# Side-chain requirements of a nanobody designed against EthD

The binding site on the possible ethyl tert-butyl ether degradation protein EthD, from Actinomycetes, poses a problem of mixed chemistry. A largely helical stretch places lysines beside leucines and small residues such as alanine and glycine, while nearby strands add further nonpolar side chains. A binder has to cover this uneven hydrocarbon surface while accommodating its charges.

No binding measurements enter this account, and every structure and effect is a prediction.

Target sequence: MFRISVCYGQPTDPEAFDDYYGQTHVPLTLKIPGLTGFTTGKPRSLKPGQDAPYYMVATLSFDSAEALKAALKSPEMASAGADVANFATGGVTLYSTEEINRG

Starting nanobody (VHH) sequence: QVQLVESGGGLVQAEGSLRLSCLVSGDIGLFAILGWYRQAPGKQREFVARITIFDLTDYADSVRGRFTISKDNSKKTLYLQMGSLQPEDTAVYYCRLENKGSYWGQGTQVTVSS

In silico complex, binder last:
């Protein structure tokens, strides 16, 4: 299983971020071909006295390297990526991982 | 606003080589797709090659092995290296950016003589 993680920094207006993300960005993301999982979560720090490193983390899952590559070449991925500038005032960190099942 | 400007077209003999350039200006967004398309007289515009910002590439079967797409992010330039050119490669070549929509350059003429 392959995942793209999209980590958003603290936005200037969290309510506006959440409204836009849910109403506009989520539908665009759901059009991405080969997407087999799409979750979002707002992290909390597990270290006392520390802030969470991000405001929100989105995770996009794909069943194979081939599915991930096809998605990265798709106009739907390009459209979703272009939309990020409309709401991500706190910046974006991206990476992909190959998930290895450890139990 | 996004703008695309092609250059490098011209007249070349069969089996020759040519490199096209496309200068890209403006914000292209995350996961943008850049590419080359061509249109021969009397034909529909057809896909030639594409490249993502992560350097994943795809080619039309008719050019695979002869053409190479690449980019130079520091110069904001997309390239198409065309080798082993044949008369059927004669066309207007267009640079394309796909993100929220499609953006096209003005085109550059490539003519391959026999």
């Amino acid at each position: 299983m392959f995942r793209i993680s999209v980590c958003y920094g603290q936005p200037t207006d969290p309510e506006a971020f959440d409204d836009y993300y849910g109403q506009t960005h989520v539908p665009l993301t759901l059009k991405i071909p080969g997407l087999t999982g799409f979750t979002t979560g707002k992290p909390r720090s597990l270290k006392p006295g520390q802030d969470a490193p991000y405001y929100m983390v989105a995770t996009l899952s794909f069943d194979s390297a081939e599915a991930l590559k096809a998605a990265l070449k798709s106009p739907e991925m390009a459209s979703a990526g272009a939309d990020v500038a409309n709401f991500a005032t706190g910046g974006v960190t991206l990476y992909s991982t190959e998930e290895i099942n450890r139990g | 606003q996004v703008q695309l400007v092609e250059s490098g077209g011209g007249l070349v003999q069969a089996e020759g080589s040519l490199r096209l350039s496309c200068l890209v200006s403006g914000d292209i967004g995350l996961f943008a797709i850049l590419g080359w398309y061509r249109q021969a007289p009397g034909k529909q515009r057809e896909f030639v090659a594409r490249i993502t910002i992560f350097d994943l590439t795809d080619y039309a079967d008719s050019v695979r092995g002869r053409f190479t797409i690449s980019k130079d992010n520091s110069k904001k330039t997309l390239y198409l290296q065309m080798g082993s050119l044949q008369p059927e490669d004669t066309a207007v070549y267009y640079c394309r950016l796909e993100n929220k929509g499609s953006y096209w350059g003005q085109g550059t003429q490539v003519t391959v003589s026999s």

Numbering is sequential along each chain and follows no antibody scheme. Each variant is compared with the parent sequence, meaning the best design up to that point.

## 1. R50L

Binder residue R50, in CDR2, has no stable contact with the target. Due to R50L, the predicted interaction is reinforced, and the variant becomes the parent sequence. The leucine rests against target K73. It probably covers the hydrocarbon part of that lysine, and removing a nearby positive charge may also help.

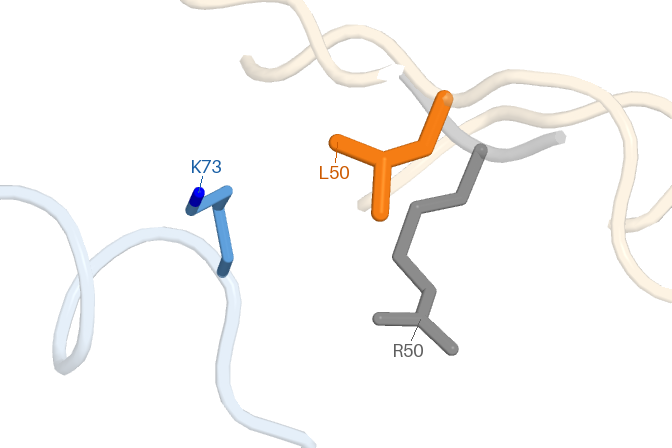
R50L beside target K73, with the old side chain in gray, the new one in orange and the target in blue. Each close-up shows one of several predicted models, with close polar atoms joined by dashes; the description keeps to bonds found in a majority of the models.

## 2. F54Y

Binder F54, in CDR2, lies against target L72. If F54Y were made, binding would be expected to stay about the same, so phenylalanine is retained. Tyrosine only grazes target L72 and L94, and its hydroxyl apparently finds no useful partner among these nonpolar residues.

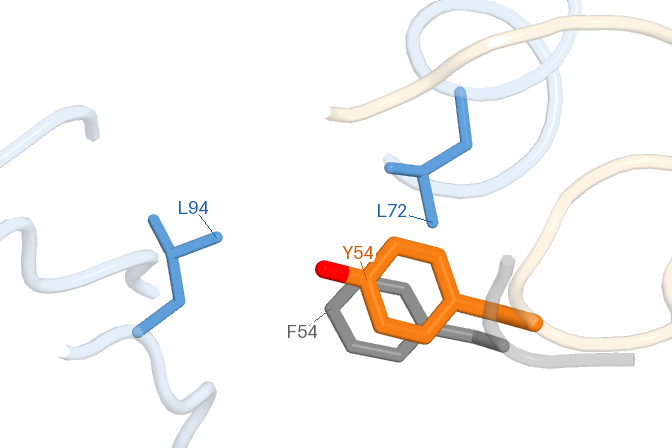
F54Y with target L72 and L94.

## 3. L30V

Consider L30V, which shortens a CDR1 side chain that touches target G81, V84, V92 and L94. Relative to the parent sequence, predicted affinity is lowered, and L30 stays. Valine keeps the other partners but no longer reaches V92. Elsewhere, binder F31 gains target G81 and binder F54 gains target Y95, while binder T52 loses target K73. Valine is plausibly too small to fill this space between helix and strand.

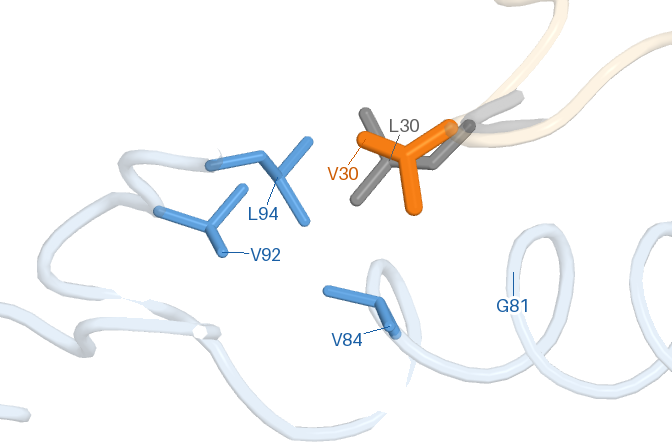
L30V with target G81, V84, V92 and L94.

## 4. T52V

Binder T52, in CDR2, contacts target K73. The outcome of T52V is a predicted gain in binding, and the mutation is carried forward. Valine sits against target L72 instead, and binder F54 picks up target S96. Exchanging a hydroxyl for a methyl group preserves the branched shape and likely suits the neighboring leucine better.

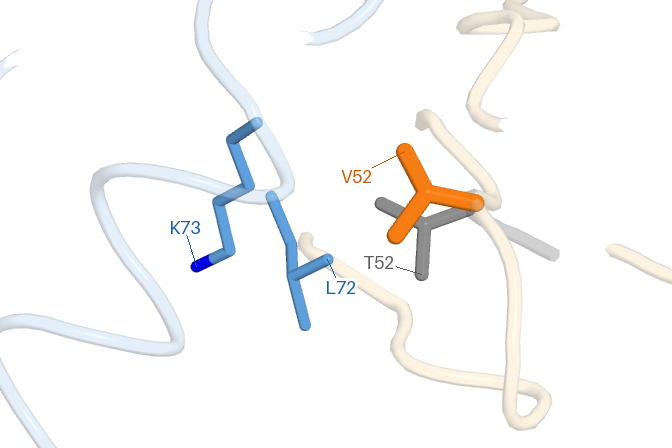
T52V with target L72 and K73.

## 5. L50R+I53A+F54L+G101D

In the binder's CDR2, L50 contacts target K73, I53 brushes L72 and L94, and F54 meets L72 and S96. Binder G101, in CDR3, has no lasting target contact. Modelled against the target, variant L50R+I53A+F54L+G101D shows a gain in affinity and becomes the parent sequence.

R50 gives up K73, A53 just reaches L72, L54 lies against L72, and D101 makes no stable contact. Binder V52 gains target K73, whereas binder I33 loses K73 and S74 and binder E98 loses its close contact with P75. Smaller side chains may let CDR2 settle more comfortably, but this comparison alone cannot credit any single mutation.

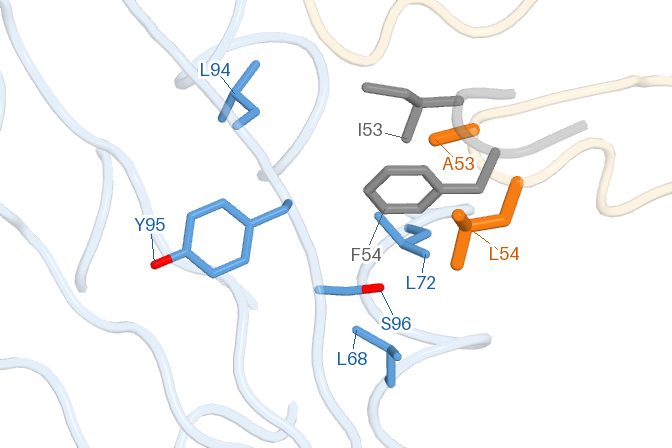
F54L and I53A with target L68, L72, L94, Y95 and S96.

## 6. L54F

Binder L54 contacts target L72, and this variant restores the original phenylalanine. Due to L54F, the modelled interaction is undermined, so leucine is kept. The ring reaches target I4, L72, L94, Y95 and S96, but binder L56 loses L72. The broader contact may come at the cost of a neighbor's fit. This isolated reversal suggests that F54L contributes to the gain in variant 5.

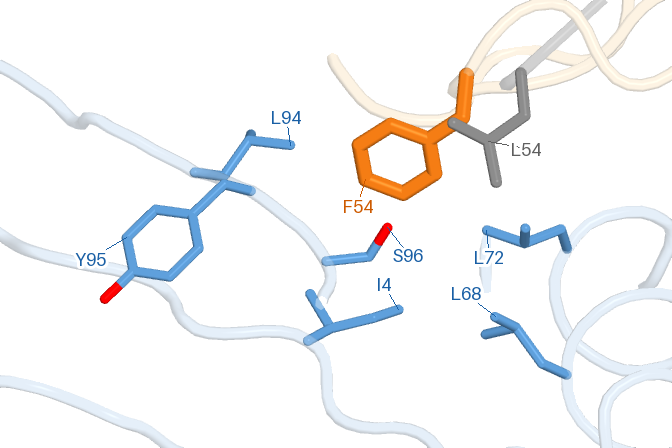
L54F with target I4, L68, L72, L94, Y95 and S96.

## 7. L30I

In the current parent sequence, binder L30 touches target G81, V84 and L94. If L30I were made, binding is predicted to be essentially untouched, and the mutation is not adopted. Isoleucine meets the same residues. Because it branches as valine does, the earlier loss with valine more likely reflects size than branching, although the parent sequences differ.

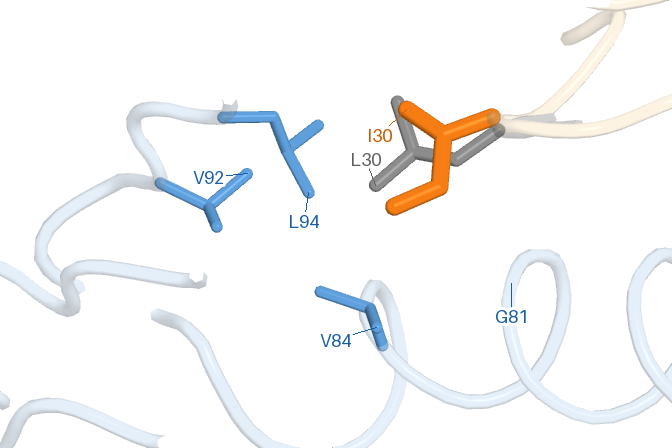
L30I with target G81, V84, V92 and L94.

## 8. E98R

Consider E98R, a charge reversal at a CDR3 position that only skims target P75 and A78. Computed affinity is neither raised nor lowered appreciably, and E98 remains. Arginine makes firmer contact with P75. These target residues are uncharged, which may explain why the sign of the charge matters little.

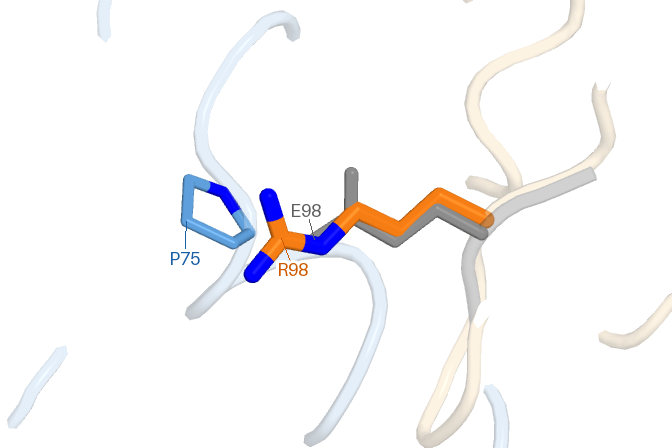
E98R with target P75.

## 9. K100N

Binder K100, also in CDR3, lightly touches target A78, S79 and A82. The outcome of K100N is no real change in predicted binding, so the parent sequence stands. Asparagine settles against A82, but a polar amide beside a small methyl side chain probably adds little.

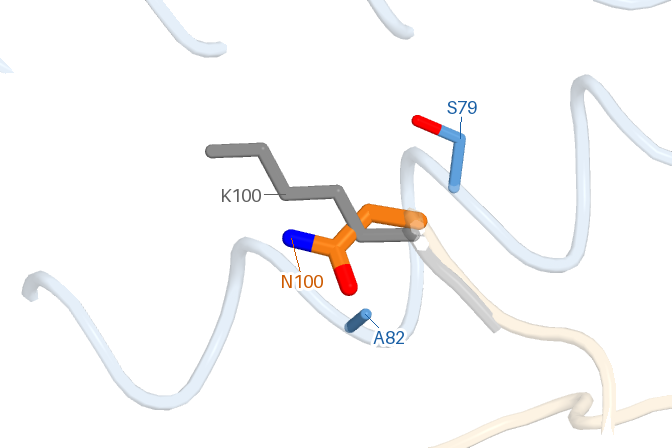
K100N with target S79 and A82.

## 10. I33F

Binder I33, in CDR1, rests on target A78. Variant I33F shows a large loss in computed affinity and is discarded. Phenylalanine contacts target K73 and S74 as well as A78, while binder V52 loses target L72. The rigid ring may be too bulky here, propping CDR2 away from the helix.

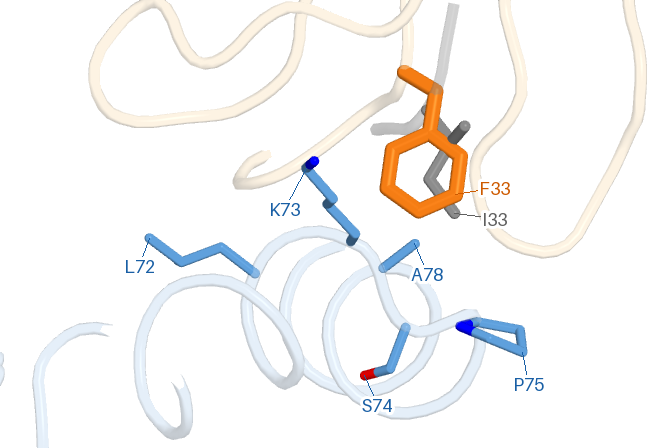
I33F with target L72, K73, S74, P75 and A78.

## 11. F31M+I33V+L56Y+E98F

These mutations span all three binder loops. F31 contacts target L72, M77 and L94, I33 contacts A78, L56 contacts K69 and L72, and E98 grazes P75 and A78. Due to the combined mutations, the predicted interaction is severely undermined, and none is retained.

M31 keeps M77 and gains G81 but loses both target leucines, and V33 only brushes L72 and A78. Y56 keeps the partners of L56, F98 lies against P75 and A78, and binder L54 gains target S96. Thinner nonpolar coverage by CDR1 is a plausible cause, though the individual effects cannot be separated.

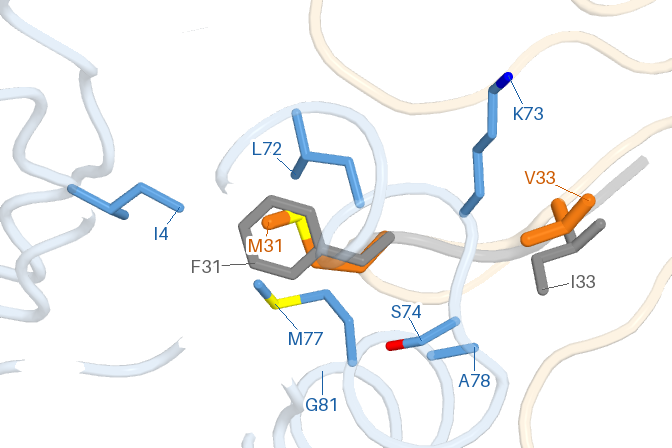
F31M and I33V with target I4, L72, K73, S74, M77, A78 and G81.

## 12. L30F

Binder L30 sits against target G81, V84 and L94. If L30F were made, the model expects binding to be largely unaffected, so leucine stays. Phenylalanine keeps these contacts and reaches target V92, and its backbone forms a hydrogen bond with the backbone of G81. The site appears to have room for a ring, but the contacts do not explain why the additions bring no benefit.

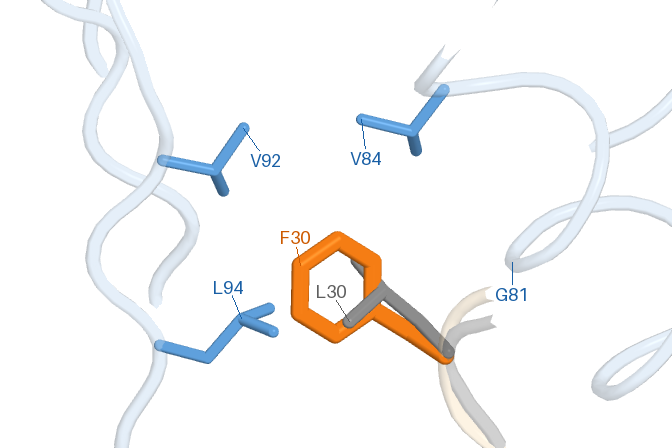
L30F with target G81, V84, V92 and L94.

## 13. L56M

Consider L56M, at a CDR2 position that contacts target K69 and L72. Relative to the parent sequence, predicted affinity is sharply lowered, and L56 is kept. Methionine touches the same residues, so the contacts leave the loss unexplained. One possibility is that branched leucine fits the helix more snugly than a flexible, linear side chain does.

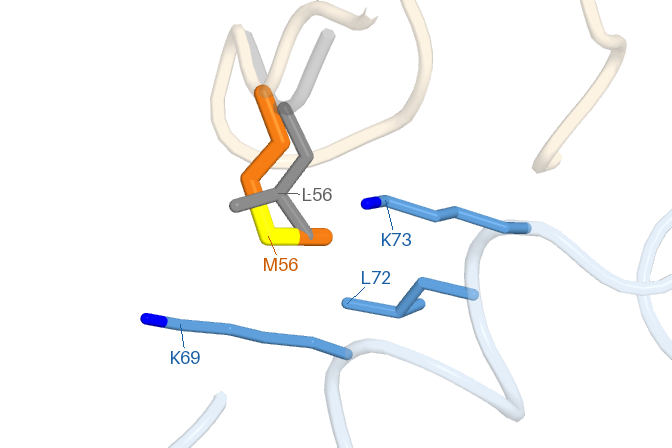
L56M with target K69, L72 and K73.

## 14. T57A

Binder T57, in CDR2, makes only marginal contact with target K73. The outcome of T57A is no real change in modelled binding, and threonine is retained. Alanine has no stable target contact, which suggests that this side chain contributes little to the interface.

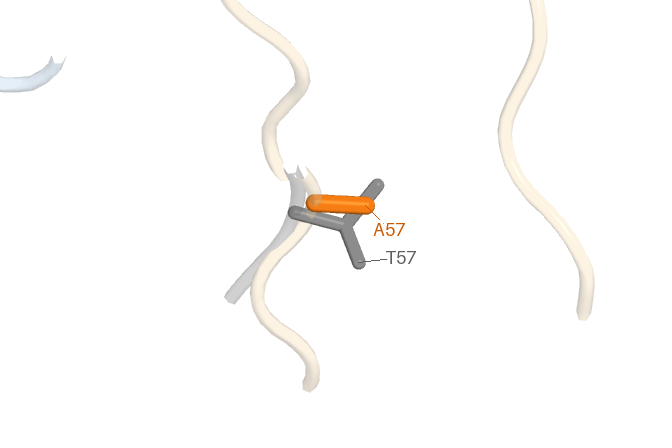
T57A, with no target residue close enough to be drawn.

## 15. R50L

Binder R50, restored in variant 5, again lacks a stable target contact. Evaluated against the target, variant R50L shows a gain in predicted affinity and becomes the parent sequence. Leucine contacts target K73, and binder I33 regains that lysine too. The same result in two backgrounds supports a preference for leucine over a like charge near K73. It also suggests that variant 5 gains in spite of L50R.

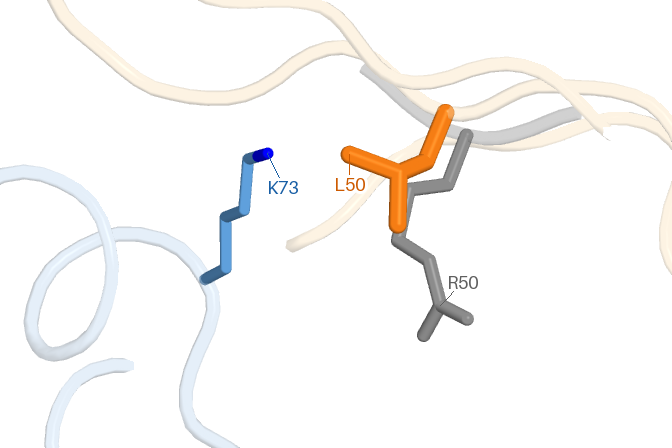
R50L with target K73.

## 16. F31Q+I33V+L50N+N99D

Binder F31 contacts target L72, M77 and L94, I33 contacts K73 and A78, L50 contacts K73, and N99 in CDR3 contacts A82. Due to F31Q+I33V+L50N+N99D, the computed interaction is greatly undermined, and the parent sequence is retained. The variant cannot be placed reliably on the target, so no new contacts can be described. Polar amides at positions 31 and 50 could remove important hydrophobic surface, but no mutation can be singled out.

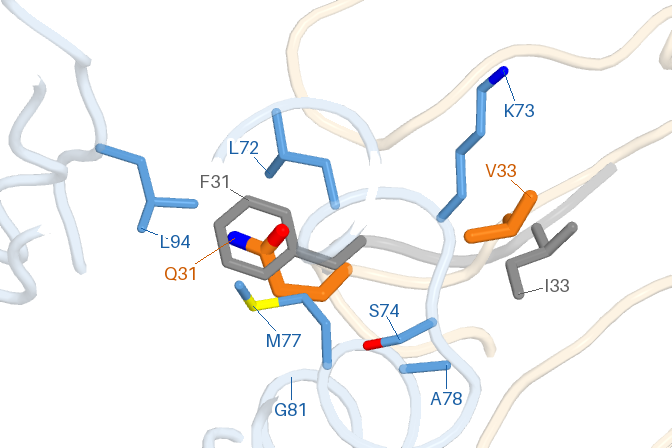
F31Q and I33V with target L72, K73, S74, M77, A78, G81 and L94.

## The resulting design and what the target favors

The best design is variant 15, which carries R50L+T52V+I53A+F54L+G101D relative to the start. It is predicted to bind far better than the starting nanobody, and its interface is modelled with confidence.

Final sequence: QVQLVESGGGLVQAEGSLRLSCLVSGDIGLFAILGWYRQAPGKQREFVALIVALDLTDYADSVRGRFTISKDNSKKTLYLQMGSLQPEDTAVYYCRLENKDSYWGQGTQVTVSS

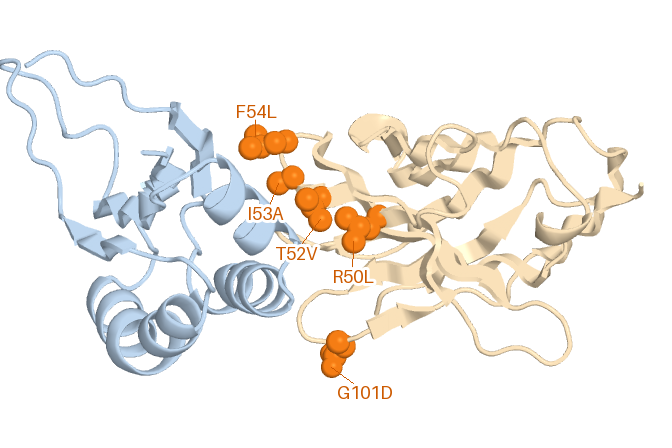
The final complex, with the target in pale blue, the binder in pale orange and the side chains that differ from the start as orange spheres.

The predictions favor a mainly nonpolar interface carried by CDR1 and CDR2. Binder position 30, facing target G81, V84 and L94, prefers a hydrophobic side chain at least as large as leucine, with isoleucine and phenylalanine serving about equally well. Binder F31 spans target L72, M77 and L94, and binder I33 covers K73 and A78. Both are best preserved, although F31 is only ever changed alongside other residues.

In CDR2, the models favor the branched aliphatic residues L50, V52, L54 and L56 around target K69, L72 and K73. Binder D58 complements them with a salt bridge to K73, whose contribution no variant tests. Positions 57, 98 and 100 tolerate the single mutations tried.

The predictions disfavor valine at binder position 30, phenylalanine at 33 or 54, arginine at 50 and methionine at 56, and they caution against replacing several central nonpolar residues at once. Overall, they favor side chains that fit alongside their neighbors over those that merely touch more of the target.